# Minibinder swaps against an HTH araC/xylS-type protein

The target was an HTH araC/xylS-type domain-containing protein from Actinomycetes.

Target sequence: MSGDEWVVAAPHPALRPIVVRYLGYARHEAAPALHRGLPSRHVTLAISLVDPMRVVGAPGSGRPPTRPQGVLGGMHTSPALIAQQGHLCGVHVELHPLGLRALFGCSSAELSEQVIDLADLGSRFAALPPRLAATPDWRGRFTVLDEVLLERFTGATDLAPELAFAWRRMLATGGTIRVAQLAGEIGWSRRHLGEVFRREVGLSPKQAARVLRFERAGNLLRRGTRMNLADLAAVCGYSDQSHLTNEWRALAGCSPGTWIAEELPFLQYDTGTPAAGS

Starting binder: SISEKLFDEIEDLLDEAQDKAQKGKGSAAELIIKIAEKLIDFLKKSGDPDYEPILDKLIKILKKVRSGELSDSDDLSQVIDELDFVLFQLSR

Backbone model:
């Protein structure tokens, strides 16, 4: 633990419509040896400032990139599997799924269930990892991120207000609102909501609800909640502990007990909502 | 493409089937059979040969569920997710 670093920063104010936050980390000793990149409400840009990443399993049936220095991970419903060893140093950029066109020129649907090599997103992104590695401190690295992302950010979002409302409703309920109710609140048919939601979020409304429910359960565990799994299930809107366990296996690729034993001891910061006080 | 009425009917059945499967109730299998039969009926009436792989998939699902081969909660929940995706494919 001595010498490990975790730094959280807000992006430049002009980027806040699309960028949630920056995370910088450094660890003397990689752990766990196999890390699960879990489904969440965010699209994630991850960059190693040391050795290339070892993505050994991608979500869906896609082939992971070969030894990328950075990746863009779309919305997904199964884990990305990352082999880790030695010294880790890197950054994560958490992105809202809505409005990615303003930054990358593609929708979340085009990235859904995929891990894209950062180098394939253009020369400015390909040059980003060595530029960050050459920058000596976190404030400077986050300033570089701001500079590169501001050059790409078009500022234009052409999203239906009804979709933005629907997404906020789903986030606010932690995925417990039913799709029929959501469609009714915005005056859309369920068919139309499904079409637009898949296009702009990258997941079906049902898939997104499952991910958000799962994410809330993970966040409660990360906060040190001493709730048993049955109570955790009830708080997060699962019908019982078995429902929670089944969903955990589907979305995380392992049981809750396995994740708690293997991953939780090494997590200093989650990719979702920070713990209280952060 | 599939009508709004049929889409909504199948969505309601999928929601009910999911609730029953999560509670370990055997009636989830009966709802899955009903959903698959409705989708098969739609596909046969459409006559579109591009959907033959979907029709074959639905017939296989129906056969496995009827035989009891897919009866536990996890298997039924996975089949429900597959049917939901089929519904999306037919709604485009």
């Amino acid at each position: 633990m001595s010498g490990d670093e975790w730094v959280v920063a807000a992006p430049h104010p002009a980027l806040r419509p699309i960028v949630v936050r920056y995370l910088g980390y450094a660890r003397h000793e990689a752990a766990p040896a196999l890390h699960r990149g879990l489904p969440s409400r965010h699209v994630t840009l991850a960059i190693s400032l040391v050795d290339p990443m070892r993505v050994v399993g991608a979500p869906g049936s896609g082939r992971p990139p070969t030894r990328p220095q950075g990746v863009l991970g779309g919305m997904h419903t199964s884990p990305a599997l990352i082999a880790q060893q030695g010294h880790l140093c890197g950054v994560h950029v958490e992105l809202h799924p809505l409005g990615l066109r303003a930054l990358f020129g593609c929708s979340s649907a085009e990235l859904s269930e995929q891990v894209i090599d950062l180098a394939d997103l253009g020369s400015r992104f390909a040059a980003l990892p060595p530029r960050l590695a050459a920058t000596p401190d976190w404030r400077g690295r986050f300033t570089v991120l701001d500079e590169v992302l501001l050059e790409r950010f078009t500022g234009a979002t052409d999203l239906a207000p009804e979709l933005a409302f629907a997404w906020r409703r789903m986030l606010a309920t932690g995925g417990t609102i039913r799709v029929a109710q959501l469609a009714g609140e915005i005056g859309w048919s369920r068919r139309h909501l499904g079409e637009v939601f898949r296009r702009e979020v990258g997941l079906s409304p049902k898939q997104a609800a499952r991910v958000l429910r799962f994410e809330r359960a993970g966040n409660l565990l990360r906060r040190g909640t001493r709730m048993n799994l049955a109570d955790l299930a009830a708080v997060c809107g699962y019908s019982d502990q078995s429902h929670l366990t089944n969903e955990w296996r589907a979305l995380a690729g392992c049981s809750p007990g396995t994740w708690i034993a293997e991953e939780l001891p090494f997590l200093q910061y989650d990719t979702g909502t920070p713990a209280a006080g952060s | 493409s599939i009508s709004e009425k049929l889409f909504d009917e199948i969505e309601d059945l999928l929601d009910e089937a999911q609730d029953k499967a999560q509670k370990g109730k055997g009636s989830a299998a009966e709802l899955i059979i009903k959903i698959a039969e409705k989708l098969i009926d739609f596909l046969k009436k459409s006559g579109d040969p591009d959907y033959e792989p979907i029709l074959d998939k639905l017939i296989k699902i129906l056969k496995k569920v009827r035989s009891g081969e897919l009866s536990d909660s996890d298997d039924l929940s996975q089949v429900i997710d597959e049917l939901d995706f089929v519904l999306f494919q037919l709604s485009r």

All structures and binding outcomes here were predicted by computation, and none was measured.

## Trial 1: Asp8 to Lys and Asp84 to Ser

The calculation disfavored this pair and could not place the variant reliably. Binder Asp8, in helix 1, had formed a salt bridge with target Arg190, which lysine would probably repel. Asp84, in the binder's helix 4, had only grazed target Arg198, Ser204 and Lys206. Both swaps removed negative charge near basic residues, and the starting sequence remained the working design.

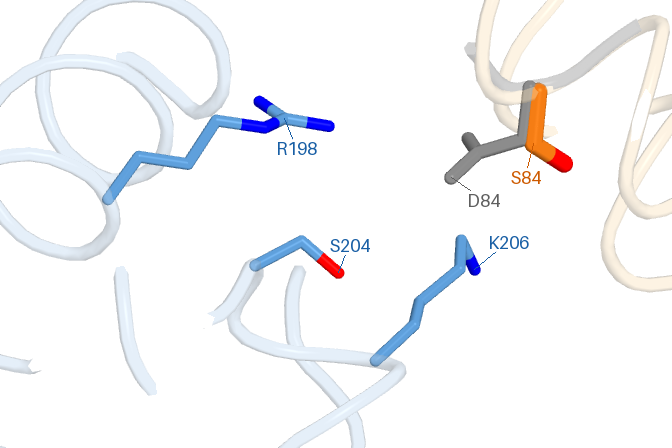
Asp84 to Ser, overlaid on the earlier pose near target Arg198, Ser204 and Lys206, with old side chain gray, new orange and target residues blue. Here and below, any dashes link polar atoms that lie close in one sampled model; some don't hold up in repeat predictions, and the text doesn't count them.

## Trial 2: Ile2 to Leu and Asp12 to Tyr

These swaps were disfavored, leaving the binder's position uncertain. Ile2, in the binder's opening loop, had hydrogen-bonded to target Arg191 through its backbone, as leucine also could. The likelier cost lay in helix 1, where neutral tyrosine could not replace Asp12's salt bridge to target Arg190.

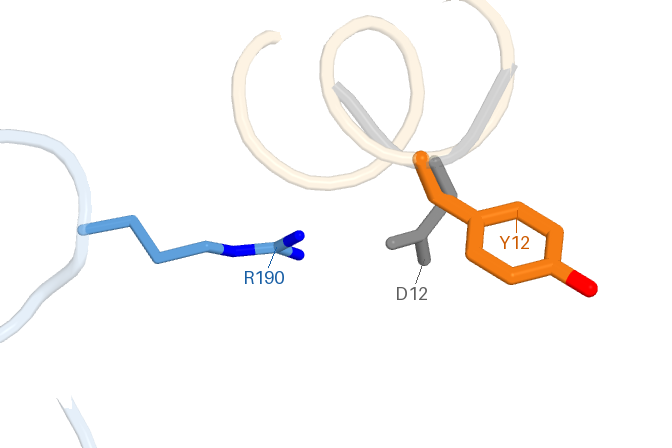
Asp12 to Tyr, overlaid on the earlier pose beside target Arg190.

## Trial 3: Gln22 to Met and Phe88 to Tyr

The calculation disfavored the variant and found no dependable binding arrangement. Gln22, in the binder's helix 1, had hydrogen-bonded to target His243, a role poorly suited to methionine. Phe88, in helix 4, had rested against target Arg198, and tyrosine added a hydroxyl to that ring. Either swap could have been responsible.

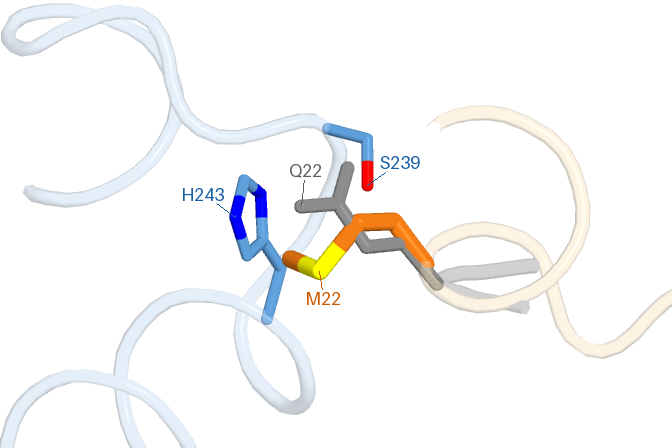
Gln22 to Met, overlaid on the earlier pose near target Ser239 and His243.

## Trial 4: Glu4 to Gln and Asp8 to Leu

This combination was disfavored, with no trustworthy model of the complex. In helix 1, binder Glu4 had lain at the fringe of target Ser189 and Arg191, while Asp8 had paired with target Arg190. Leucine reversed no charge, so simply removing acids beside these arginines may have been enough to hurt.

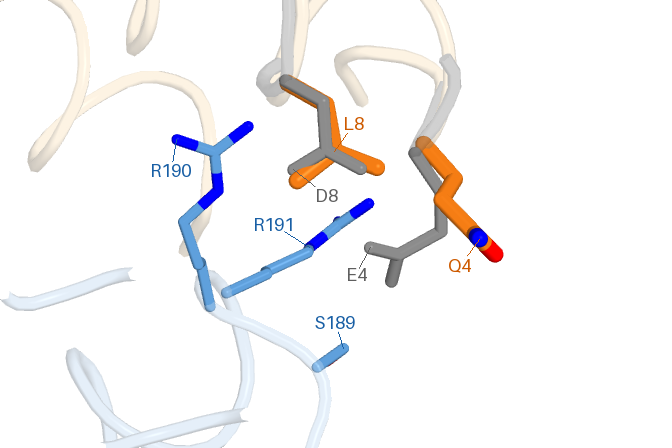
Glu4 to Gln and Asp8 to Leu, overlaid on the earlier pose near target Ser189, Arg190 and Arg191.

## Trial 5: Phe7 to Tyr and Asp84 to Glu

The calculation favored this pair, which became the working design. Tyr7, in the binder's helix 1, lay against target Arg190 and Arg191 just as phenylalanine had. Glu84 turned a marginal contact into close packing and a salt bridge with target Lys206. Its extra methylene plausibly brought the charge within reach, though neither swap was tested alone.

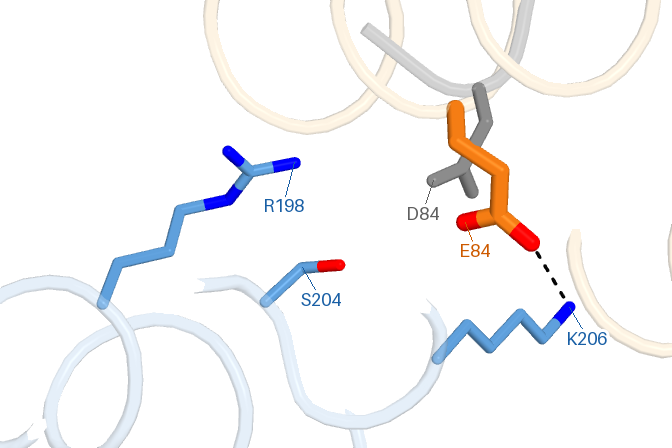
Asp84 to Glu beside target Arg198, Ser204 and Lys206.

## Trial 6: Asp74 to Val and Ser77 to Ile

These swaps were strongly favored and were carried forward. Neither original residue, both in the binder's helix 4, had made lasting contact. Val74 now nestled against target Arg249 and Ala250, while Ile77 lightly brushed target Arg210, Asn246, Glu247 and Ala250. Branched nonpolar side chains probably suited the alanine and the hydrocarbon stretch of Arg249.

Other contacts shifted too. Binder Gln18 met target Lys206, the backbone of binder Gln22 hydrogen-bonded to target Asn246, and binder Asp72 paired with target Arg249. Salt bridges from binder Asp19 and Glu84 to target Arg178 and Lys206, respectively, disappeared.

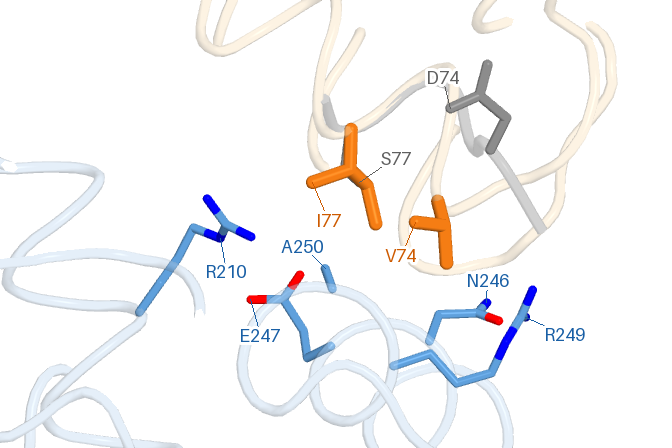
Asp74 to Val and Ser77 to Ile, with the old binder overlaid on the new pose, near target Arg210, Asn246, Glu247, Arg249 and Ala250.

## Trial 7: Phe88 to Ser and Ser91 to Ala

The calculation disfavored these smaller helix 4 residues. Binder Phe88 had covered target Glu195 and Arg198, whereas serine reached only the arginine. Ala91 preserved the packing and backbone hydrogen bond with target Arg191, making the missing ring the likelier cause. Binder Glu84 also exchanged its bonds to target Arg198 and Ser204 for a salt bridge to Lys206.

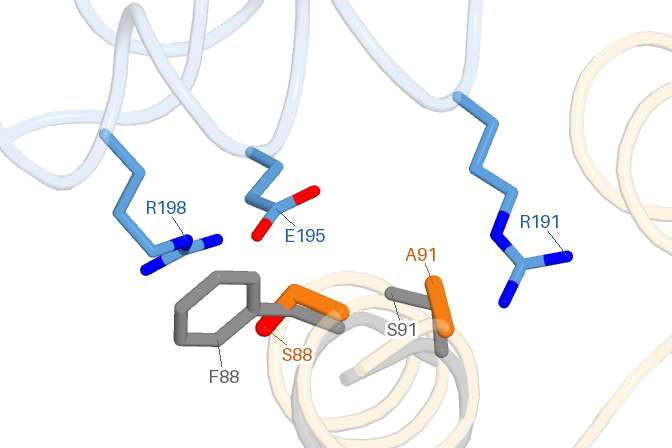
Ser91 to Ala and Phe88 to Ser near target Arg191, Glu195 and Arg198.

## Trial 8: Lys23 to Arg and Ile77 to Tyr

This variant was heavily disfavored. Arg23, in the binder's helix 1, stayed peripheral near target Ser239, much like lysine. Tyr77 pressed against the target residues that isoleucine had only brushed, and hydrogen-bonded to Glu247. These closer contacts did not explain the result, although the ring may have been too bulky for the site.

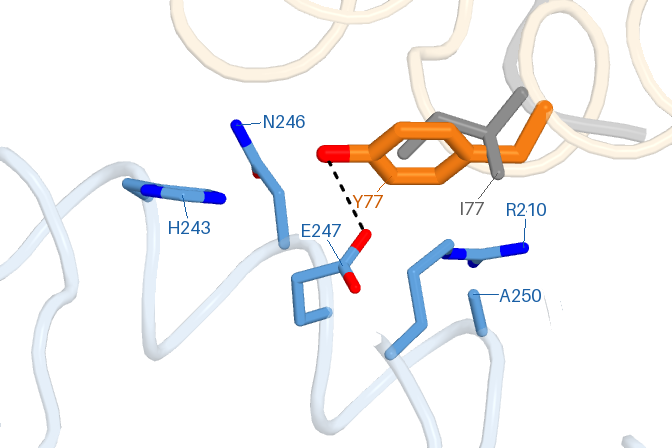
Ile77 to Tyr among target Arg210, His243, Asn246, Glu247 and Ala250.

## Trial 9: Phe88 to Leu and Arg92 to Tyr

The calculation disfavored this pair by a wide margin. Binder Leu88 kept target Arg198 and reached Gly194 and Ser204, but gave up Glu195. At the binder's tail, Tyr92 leaned on that glutamate, which Arg92 had only skirted. Binder Glu84 again traded target Arg198 and Ser204 for a Lys206 salt bridge, suggesting that the Phe88 ring helped maintain the local arrangement.

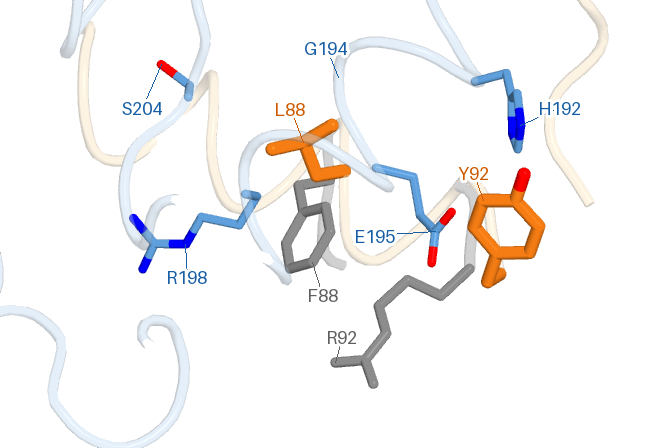
Phe88 to Leu and Arg92 to Tyr near target His192, Gly194, Glu195, Arg198 and Ser204.

## Trial 10: Tyr7 to Phe and Gln22 to Met

These helix 1 swaps were sharply disfavored. Binder Phe7 retained tyrosine's contacts with target Arg190 and Arg191. Met22 kept the backbone bond to target Asn246 and lay against Arg210, His243 and Glu247, but lost glutamine's hydrogen bonds to the latter two. Leaving those polar groups without a partner probably hurt, consistent with trial 3, though the lost Tyr7 hydroxyl could also have mattered.

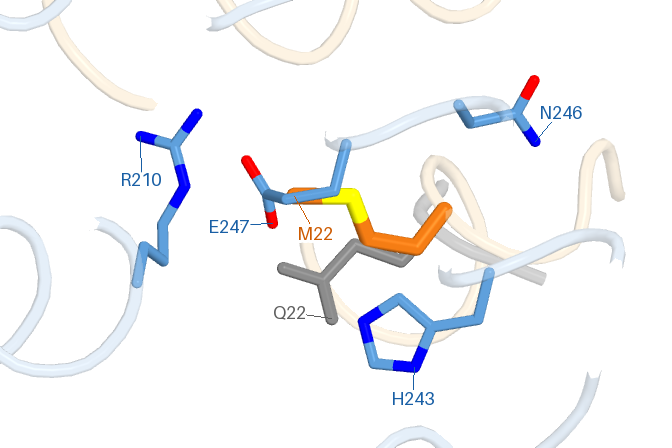
Gln22 to Met among target Arg210, His243, Asn246 and Glu247.

## Trial 11: Gln18 to Ser and Lys23 to Tyr

The calculation disfavored this helix 1 pair. Binder Gln18 had rested on target Lys206, which the shorter serine scarcely reached. Previously peripheral position 23 gained a hydrogen bond to target Ser239 and contact with Asp240. Those additions may not have offset the lost reach at position 18.

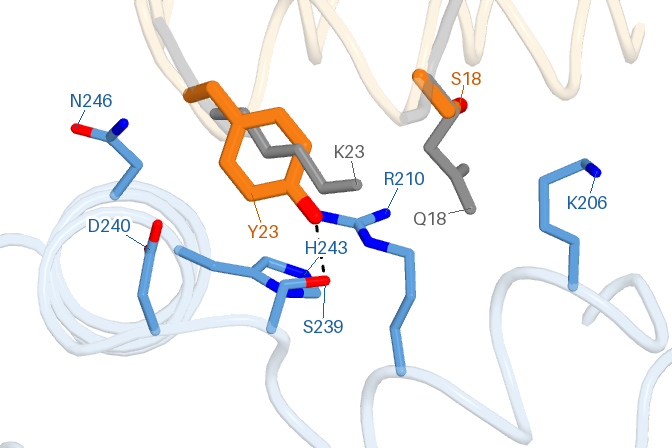
Lys23 to Tyr and Gln18 to Ser near target Lys206, Arg210, Ser239, Asp240, His243 and Asn246.

## Trial 12: Asp15 to Asn and Arg92 to Tyr

This combination was strongly disfavored. In the binder's helix 1, Asn15 replaced a salt bridge to target Lys206 with a neutral hydrogen bond, while terminal Tyr92 made little contact. Binder Glu84 lost its bridge to target Arg198, and binder Asp8 its backbone bond to target Arg190. Weaker charge pairing was a plausible cause, but Tyr92 had also accompanied the large drop in trial 9.

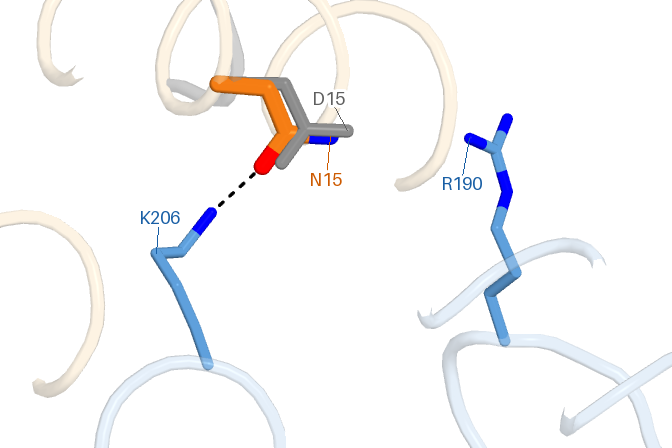
Asp15 to Asn near target Arg190 and Lys206.

## Trial 13: Gln18 to Asp and Arg92 to Glu

The calculation disfavored the added acids. Binder Asp18 stayed against target Lys206 and formed a salt bridge with Arg210, while binder Glu92 remained marginal. However, hydrogen bonds from binder Gln22 to target His243 and from binder Glu84 to target Ser204 vanished, as did Glu84's bridge to Arg198. Those losses may have outweighed the new charge pair.

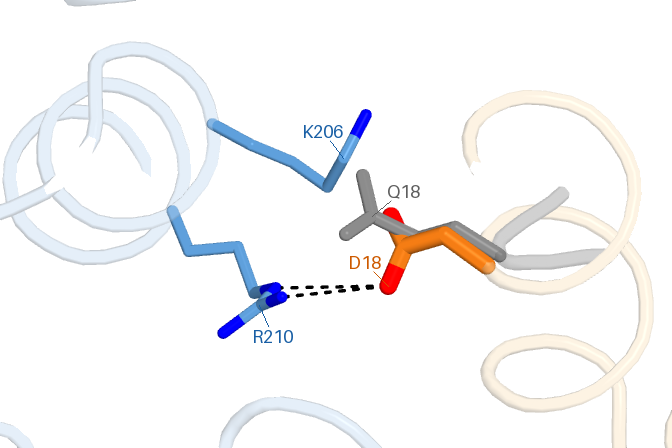
Gln18 to Asp beside target Lys206 and Arg210.

## Trial 14: Glu4 to Asp and Gln18 to Met

These helix 1 swaps were favored and entered the working design. Binder Glu4 had only rested against target Arg191, whereas the shorter aspartate formed a salt bridge with it. At binder position 18, contact moved from target Lys206 to Arg210, whose hydrocarbon stretch plausibly suited a long, flexible methionine. Either swap could have supplied the gain.

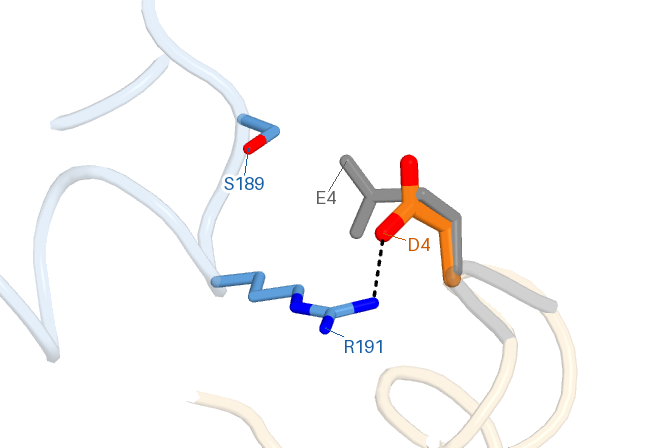
Glu4 to Asp near target Ser189 and Arg191.

## The final design

The design from trial 14 was the best overall, strongly favored over the start and with a confidently predicted interface. It carried Asp4, Tyr7, Met18, Val74, Ile77 and Glu84 as its changes.

Final binder: SISDKLYDEIEDLLDEAMDKAQKGKGSAAELIIKIAEKLIDFLKKSGDPDYEPILDKLIKILKKVRSGELSDSVDLIQVIDELEFVLFQLSR

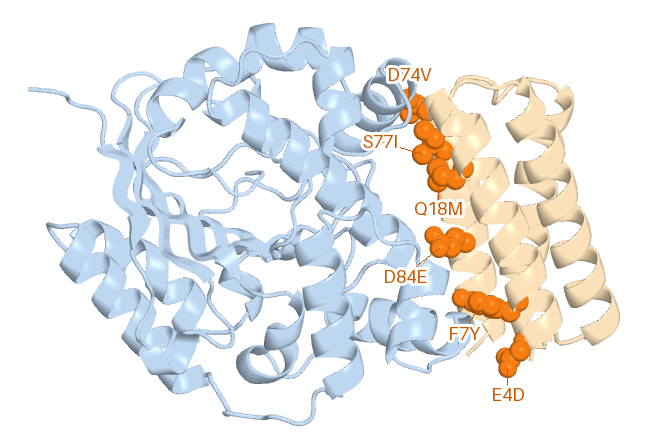
The final complex, with target pale blue, binder pale orange and side chains changed from the start as orange spheres.

## What this target wants

The predictions favored acids placed to meet the target's basic residues: binder Asp4 at Arg191, Asp8 and Asp12 at Arg190, Glu11 and Asp15 at Lys206, Asp72 at Arg249, Asp81 at Arg210 and Glu84 at Arg198. They also favored keeping binder Gln22, whose amide hydrogen-bonded to target His243 and Glu247.

Around those polar contacts, the preferred design placed rings at binder positions 7, against target Arg190 and Arg191, and 88, against Glu195 and Arg198. It had a long nonpolar side chain at 18 and branched nonpolar ones at 74 and 77, the pair beside target Ala250 that brought the largest predicted gain.

The calculation disfavored variants that removed acids at binder positions 8, 12 or 15, replaced Gln22, Phe88 or Arg92, shortened residue 18, or put tyrosine at 77. Because swaps always came in pairs, these preferences remained inferences about individual positions.